Substitutions in a nanobody against a bacterial methyltransferase

The target was a bacterial methylated-DNA--[protein]-cysteine S-methyltransferase.

Target sequence: MKKYPPFYQKAWKACMTIPPGQTRSYKWLAARAGNPKAARAAAIAMKNNPFAPLVPCHRVIRSDGSLGGYSGPGGIKRKMRLLRKESQRKKSNQ

Starting nanobody, numbered sequentially along the chain: QVQLVESGGGLVQVGGSLRLSCVVSGSTLSGALNGWYRQAPGKRREMVADILNKIYIDYAGSVKGRFTISRDNAKKTSYLQMNNVKPEDTGVYYCRLISYRVYWGQGTQVTVSS

Computed backbone of the complex, before any changes:
């Protein structure tokens, strides 16, 4: 069994805390994973995420608010679809 | 303090055209997921169109071929061109942006008269 680096595991765990209908930046993710200067490494961890959608990497975006990329099956189109679906789920807010 | 302000709504005859605008402030429009939604009286809000860029655009089946979403990133403005409108297109049209959070505009009324 191949182990992923501890930084990736921390980044994936932090990613799992992002609620549906919300997003966080790769910079935020890097900080939560223990290295706030490692935003590119956090992006690579999201690219290599083997647990989508349980680890919801589609909820991680660039610091300027742009979606960035998505390496999962279906690419950026799937990221759009997942975020759209979550934006339509209304409980108590909106 | 993201704000979305829709405009361009009003009365339009069946078969006519109307262009809606959504001005975004407090966030980038470029690279963010922007969409138009609509709600008729007594119905749920439904997706009309979503755009990420010129390649990744999605439309509801009921408007495909009649409506076009576009944007001007320099003006931070999203557009919905509505052509060949039908009575079923009547409703309040909302601009939505997915960025740090989901943001909605106040809505603009479109009424299709026969």
């Amino acid at each position: 069994m191949k182990k992923y680096p501890p930084f990736y595991q921390k980044a994936w765990k932090a990613c799992m805390t992002i609620p549906p209908g919300q997003t966080r930046s790769y910079k935020w993710l890097a900080a939560r994973a223990g290295n706030p200067k490692a935003a590119r490494a956090a992006a690579i961890a999201m690219k290599n995420n083997p647990f989508a959608p349980l680890v919801p990497c589609h909820r991680v975006i660039r610091s300027d608010g742009s979606l960035g990329g998505y390496s999962g099956p279906g690419g950026i189109k799937r990221k759009m679809r997942l975020l759209r679906k979550e934006s339509q789920r209304k409980k108590s807010n909106q | 303090q993201v704000q979305l302000v829709e405009s361009g709504g009003g009365l339009v005859q069946v078969g006519g055209s109307l262009r809606l605008s959504c001005v975004v402030s407090g966030s980038t429009l470029s690279g963010a997921l922007n969409g138009w939604y609509r709600q008729a009286p007594g119905k749920r809000r439904e997706m009309v169109a979503d755009i990420l860029n010129k390649i990744y655009i999605d439309y509801a089946g009921s408007v495909k071929g009649r409506f076009t979403i576009s944007r001007d990133n320099a003006k931070k403005t999203s557009y919905l061109q509505m052509n060949n409108v039908k009575p079923e297109d009547t409703g309040v049209y909302y601009c939505r942006l997915i960025s740090y959070r989901v943001y909605w505009g106040q809505g603009t009324q479109v009424t299709v008269s026969s």

All structures and binding outcomes here were computed rather than measured, with each outcome resting on a predicted interface.

The first trial made R96F+I98F in CDR3, best thought of as a downgrade to predicted binding. The binder's Arg96 had only grazed the target's Arg84 and Ser87, while Ile98 had rested against the target's helix at Leu83 and Ser87. The variant could not be placed reliably. Two rigid rings may have been hard to accommodate, but neither was tested alone, and the starting design was kept.

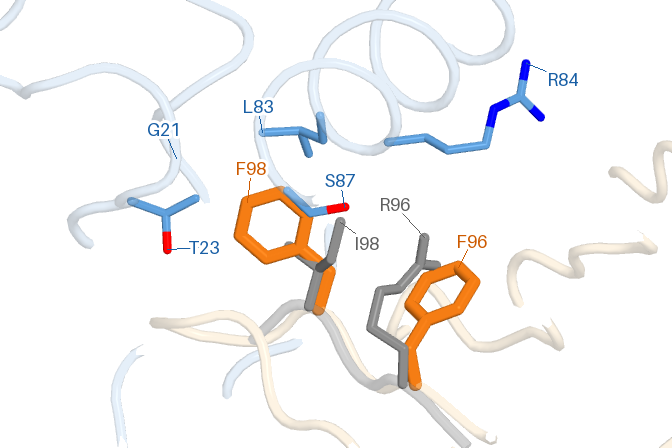
R96F+I98F near the target's Leu83, Arg84 and Ser87, with old side chains gray, new ones orange and target residues blue. Only one of the repeated predictions is pictured each time, with dashes for its possible hydrogen bonds; the description keeps to bonds found in a majority of the models.

The next trial, Y56F in CDR2, appeared detrimental to predicted binding. The binder's Tyr56 had lain against the target's Ile76, Lys77 and Met80. Phenylalanine lacks only the hydroxyl, yet the modelled binding position became uncertain. That hydroxyl had shown no hydrogen bond to the target, so the contacts did not explain the loss. Tyr56 stayed.

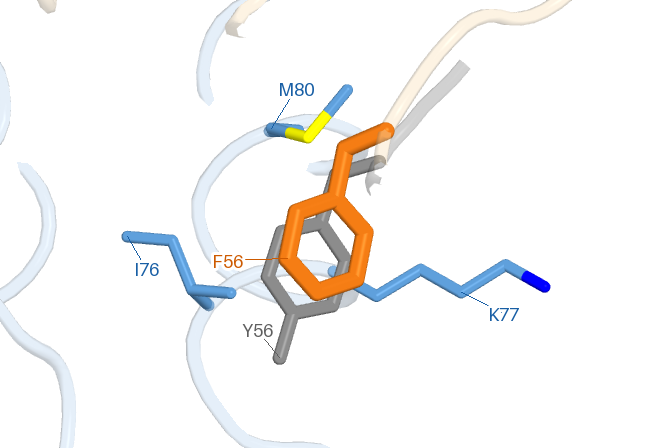
Y56F with the target's Ile76, Lys77 and Met80.

For Y100F in CDR3, the predicted affinity class was improved. The binder's Tyr100 had touched the target's Ser63 and Gly65 and hydrogen-bonded to the Ser63 backbone. Phe100 gave up that bond and one to the target's Thr23, but kept the backbone pairing with Thr23 and extended its contacts to Arg24, Ser25 and Ile61. The binder's Ser99 also gained a hydrogen bond to the target's Gly65 backbone. Without a hydroxyl to satisfy, the ring probably settled more fully among these loops. This became the best design so far.

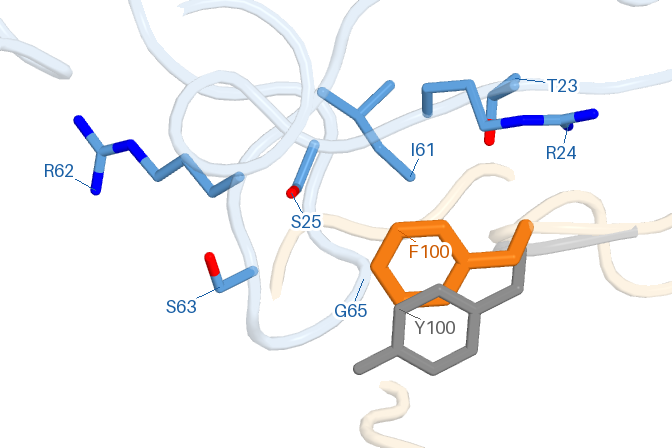
Y100F among the target's Thr23, Arg24, Ser25, Ile61, Ser63 and Gly65.

L52A in CDR2 was flagged as a possible no-op for predicted affinity. The binder's Leu52 had reached the target's hydrophobic Leu67 and Ile76, whereas Ala52 touched Met80 instead. The binder's Asp50 lost its packing against the target's Arg84, and the new Ser99 bond disappeared. A large side chain seemed dispensable at position 52, but trimming it offered no advantage and was not adopted.

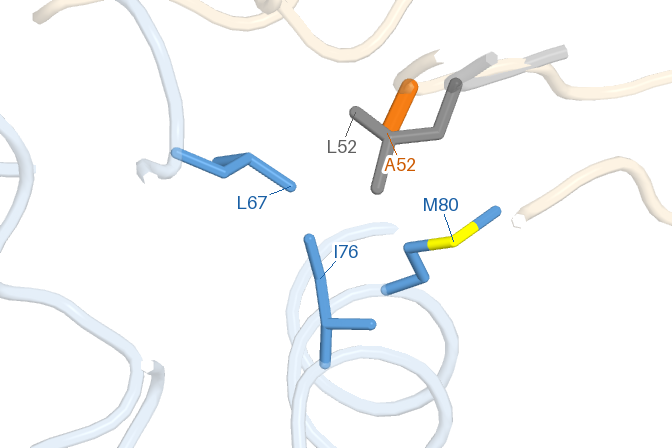
L52A with the target's Leu67, Ile76 and Met80.

The computed binding verdict on Y56L+V102N was much worsened. The binder's Tyr56 had been contacting the target's Ile76 and Lys77, and Val102 in CDR3 had sat against the target's Ser87. The pair exchanged a ring for an aliphatic chain and a nonpolar group for an amide, and no dependable complex emerged. Either substitution could have been responsible, and both were dropped.

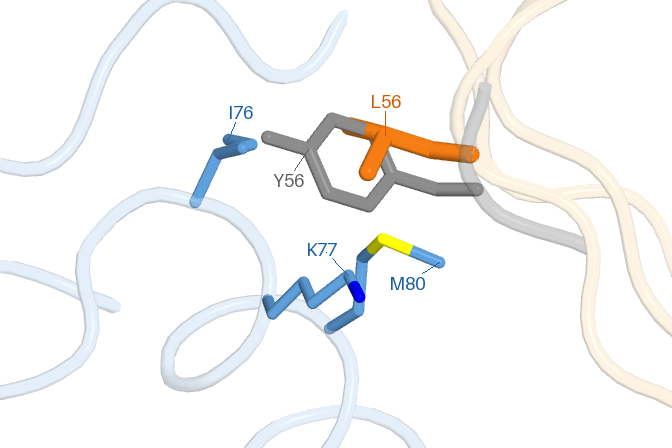
Y56L with the target's Ile76, Lys77 and Met80.

I98Q could be thought of as a large downgrade to predicted binding. It replaced the compact, hydrophobic binder side chain lying on the target's Leu83 and Ser87 with a flexible, polar one, and the nanobody no longer had a well-defined position. This version of the interface may have depended on that nonpolar contact. The Y100F design remained the best so far.

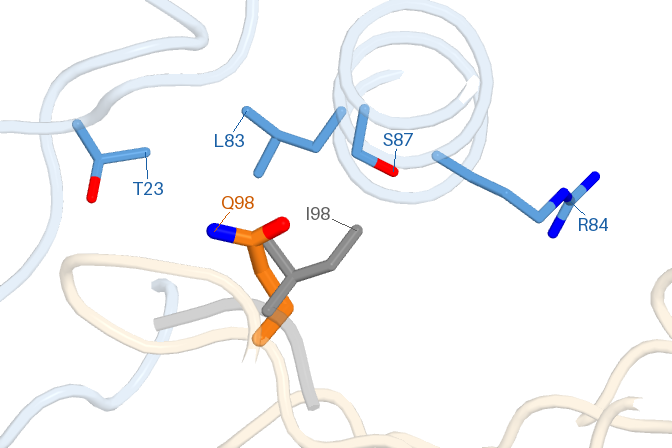
I98Q with the target's Thr23, Leu83, Arg84 and Ser87.

L52A+Y56W appeared inconsequential for predicted binding. The binder's Ala52 again traded the target's Leu67 and Ile76 for Met80, while Trp56 kept Lys77 and exchanged Ile76 for Met80. The bond from the binder's Ser99 to the target's Gly65 was again lost. Since L52A alone had also been neutral, the larger ring seemed tolerated beside alanine without adding anything. The pair was not carried forward.

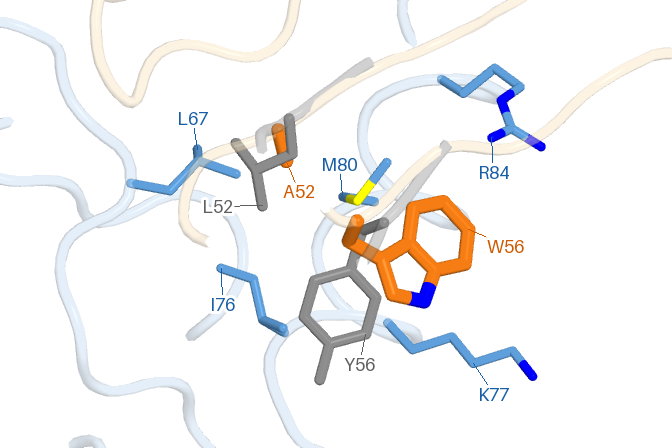
L52A+Y56W with the target's Leu67, Ile76, Lys77, Met80 and Arg84.

For R96W+S99T in CDR3, the predicted affinity class was severely compromised. The binder's Arg96 had been close to the like-charged target Arg84, and Ser99 had hydrogen-bonded to the target's Thr23 and Gly65. Removing a possible repulsion might have helped, but the variant could not be positioned with confidence. The bulk of tryptophan was a plausible cause, though the trial did not separate the substitutions. Neither was kept.

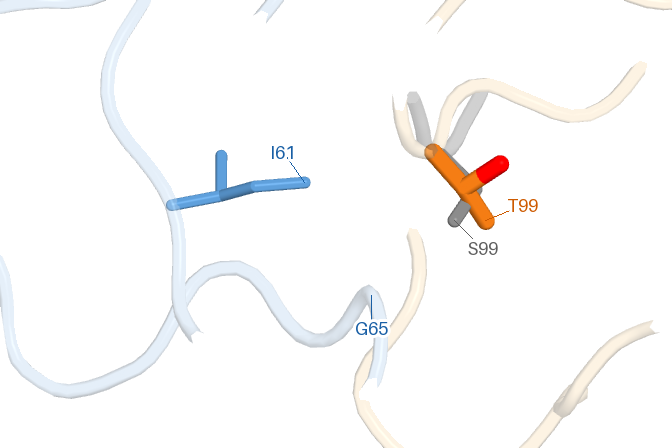
S99T with the target's Ile61 and Gly65.

L33R+L52I was flagged for a possible large loss of predicted affinity. The binder's Leu33 in CDR1 had contacted the target's Leu67 and Met80, and Leu52 had contacted Leu67 and Ile76. The variant gave no trustworthy binding arrangement. Arginine would bring a charge onto this hydrophobic patch, near a helix already rich in positive residues, although the altered branching of Ile52 could also have mattered. Both leucines stayed.

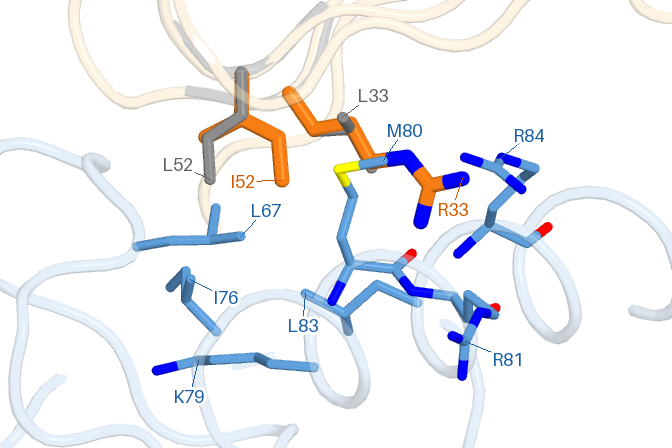
L33R+L52I laid onto the earlier design's pose, with target residues including Leu67, Ile76, Lys79, Met80 and Arg84.

The computed binding verdict on G31H+D58Q was worsened. In CDR1, His31 preserved the backbone hydrogen bond that the binder's Gly31 had made with the target's Leu67. In CDR2, Asp58 had packed against the target's Arg84 and formed a salt bridge with it, whereas neutral Gln58 offered only a hydrogen bond. The binder's Asp50 also lost its packing there. Weaker charge pairing was the likelier explanation, but histidine was not ruled out, and the pair was discarded.

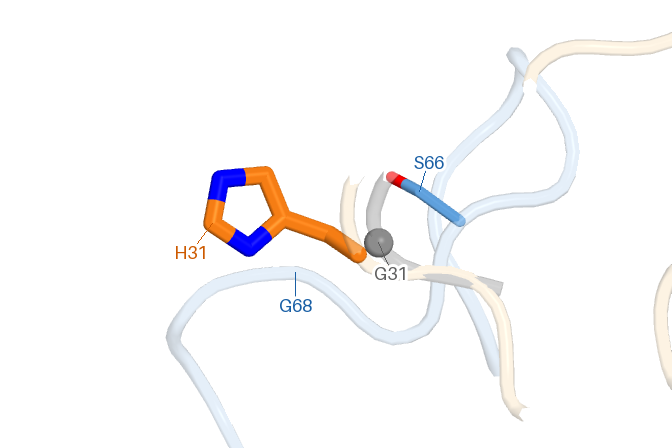
G31H with the target's Ser66 and Gly68.

Y56N+R101N could be thought of as an upgrade to predicted binding. The binder's small, polar Asn56 touched the target's Met80 in place of Ile76 and Lys77. In CDR3, Arg101 had only brushed the target's Gly21, and Asn101 brushed Gly21 and Gln22. The binder's Ser99 lost its bond to the target's Gly65. These contacts did not readily explain the gain, though shedding a positive charge may have suited this basic target. The substitutions went forward together as the best design so far.

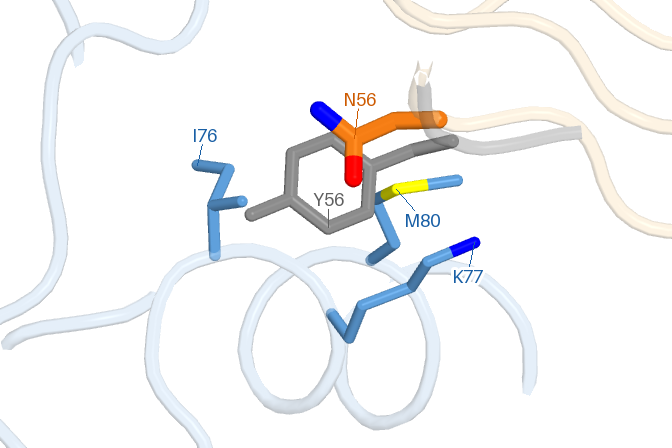
Y56N with the target's Ile76, Lys77 and Met80.

A32K+S99T appeared beneficial to predicted binding. The binder's Ala32 in CDR1 had made only glancing contact with the target loop from Gly65 to Leu67. The longer Lys32 lay along Gly65 and Ser66 and hydrogen-bonded to the Asp64 backbone, while the binder's Thr99 preserved the backbone bond to the target's Thr23. The framework's Arg45 gained a backbone bond to the target's Gln88, although the binder's Thr28 and Leu33 lost contact with Gly65 and Leu67, respectively.

Lysine's reach offered a plausible explanation, but its contribution was not isolated. The result also suggested that tryptophan had been the difficulty in R96W+S99T. This variant became the best design so far.

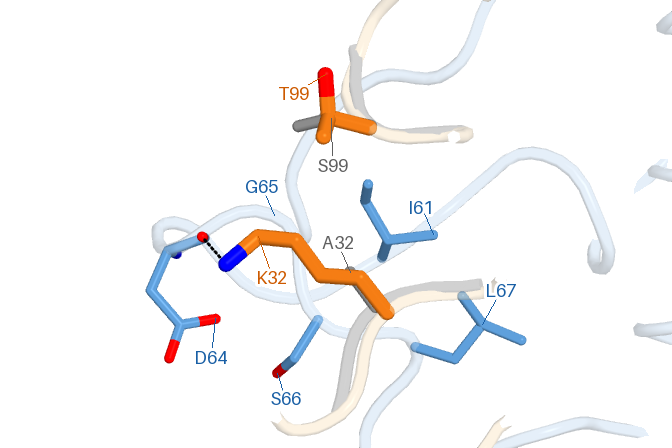
A32K+S99T with the target's Ile61, Asp64, Gly65, Ser66 and Leu67.

For N53D+I98Q, the predicted affinity class was essentially unaltered. Binder position 53 in CDR2 had no steady target contact before or after. The binder's Gln98 lost the target's Ser87 but stayed against Leu83 and hydrogen-bonded to its backbone. The binder's Asn56 moved from the target's Met80 to Ile76, Ile57 gained a backbone bond to Lys77, and Asp58 gained a salt bridge to Arg81. The framework's Tyr37 and Arg45 lost the target's Gln88.

These gains and losses may have balanced. The pair was not adopted, but it showed that a glutamine costly in an earlier design could be tolerated in another context.

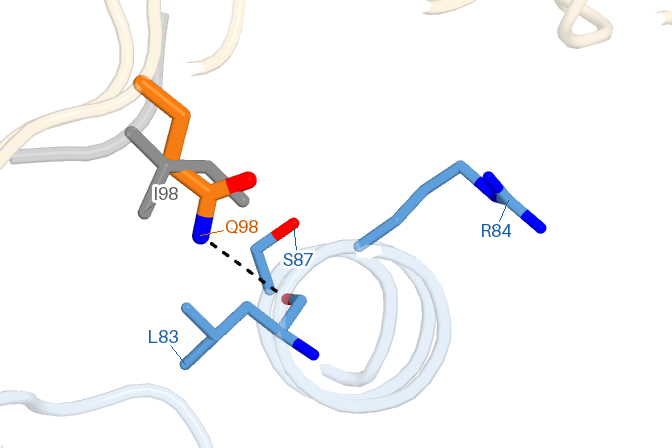
I98Q with the target's Leu83, Arg84 and Ser87.

D58E+I98Q was flagged as a possible no-op for predicted affinity. The binder's Asp58 had been forming salt bridges with the target's Lys77 and Arg84, and the longer Glu58 paired with Arg81 and Arg84 instead. The binder's Gln98 again exchanged Ser87 for a bond to the target's Leu83 backbone, with the same shift of Asn56 and loss of the framework contacts to Gln88. The binder's Thr99 and Phe100 added packing against the target's Gly65 and Thr23, respectively. Either acid seemed able to find partners on this helix, and the best design so far was unchanged.

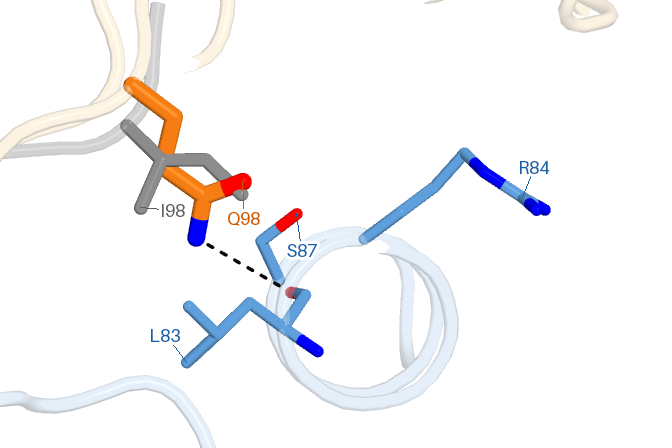
I98Q beside the target's Leu83, Arg84 and Ser87.

The computed binding verdict on N53D alone was steady. Neither asparagine nor aspartate at this binder position made a persistent contact, so an added negative charge without a nearby partner apparently accomplished little. Asn53 was retained.

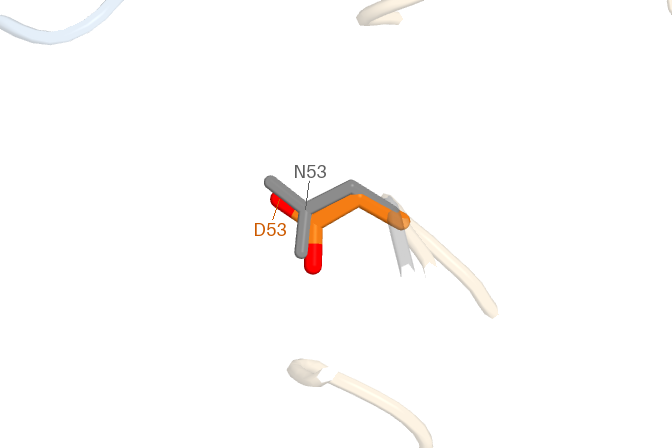
N53D, with no target residue close enough to be drawn.

F100L could be thought of as a downgrade to predicted binding. The binder's Leu100 still touched the target's Arg24, Ser25, Ile61 and Ser63, but lost Gly65. Its backbone still hydrogen-bonded to Thr23, though no longer to that residue's backbone. A new salt bridge from the binder's Asp58 to the target's Arg81 did not make up the difference. Together with Y100F, this suggested that the site preferred a flat, nonpolar ring, and Phe100 stayed.

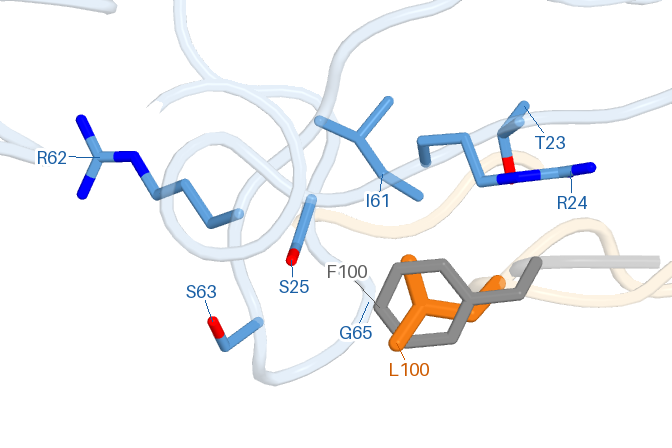
F100L among the target's Thr23, Arg24, Ser25, Ile61, Ser63 and Gly65.

D50E+N56G in CDR2 appeared strongly detrimental to predicted binding. The binder's Glu50 kept the packing and salt bridge that Asp50 had made with the target's Arg84, while Gly56 scarcely reached Met80. The binder's Asp58 lost its salt bridge to the target's Lys77, Ile98 lost Ser87, and Arg45 lost Gln88, although Leu33 regained Leu67. A longer acid or a more flexible loop could have disturbed the fit along the helix, but the two were not separated. Neither was kept.

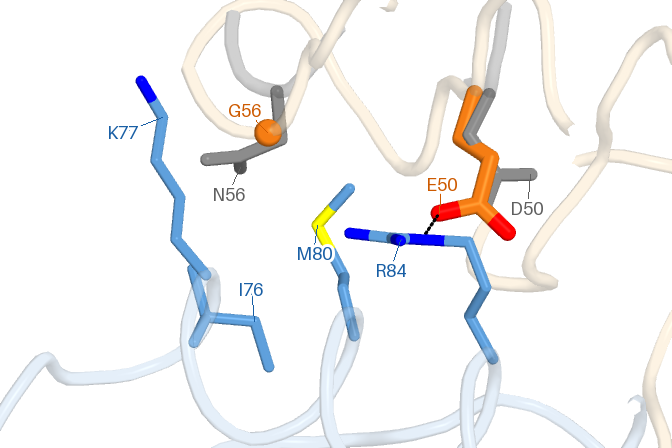
D50E+N56G with the target's Ile76, Lys77, Met80 and Arg84.

The best design overall carried A32K+Y56N+S99T+Y100F+R101N. Its predicted binding was far better than that of the start, with moderate confidence in the modelled interface.

Final sequence: QVQLVESGGGLVQVGGSLRLSCVVSGSTLSGKLNGWYRQAPGKRREMVADILNKINIDYAGSVKGRFTISRDNAKKTSYLQMNNVKPEDTGVYYCRLITFNVYWGQGTQVTVSS

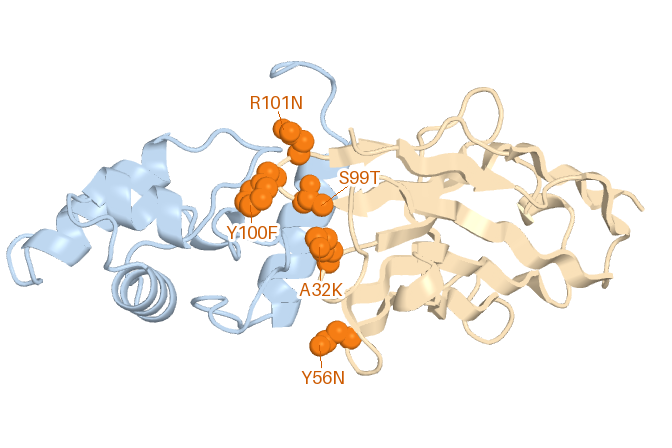
The final complex, with the target pale blue, the binder pale orange and side chains that differ from the start as orange spheres.

Against the target's loops, the predictions favored phenylalanine at binder position 100 over tyrosine or leucine, the only gain traced to a single substitution. They retained backbone bonds from binder positions 99 and 100 to the target's Thr23 and from position 31 to Leu67. Lys32, introduced with Thr99, was favored along the target loop from Asp64 to Ser66.

Along the target's helix, the predictions favored acids at binder positions 50 and 58 facing Arg84 and its basic neighbors. Nonpolar Leu33 and Leu52 covered the patch around the target's Met80, Ile98 and Val102 met Ser87, and the framework's Met47, Tyr37 and Arg45 contacted Arg84 or Gln88. Positions 52 and 53 allowed some change, as did 98 in the later design, and position 56 did best as asparagine when paired with Asn101.

The predictions disfavored phenylalanine at binder position 56. They also argued against bulky aromatics at 96, arginine at 33, asparagine at 102, a neutral residue at 58, and Glu50 combined with Gly56, although each of those cautions came from paired substitutions.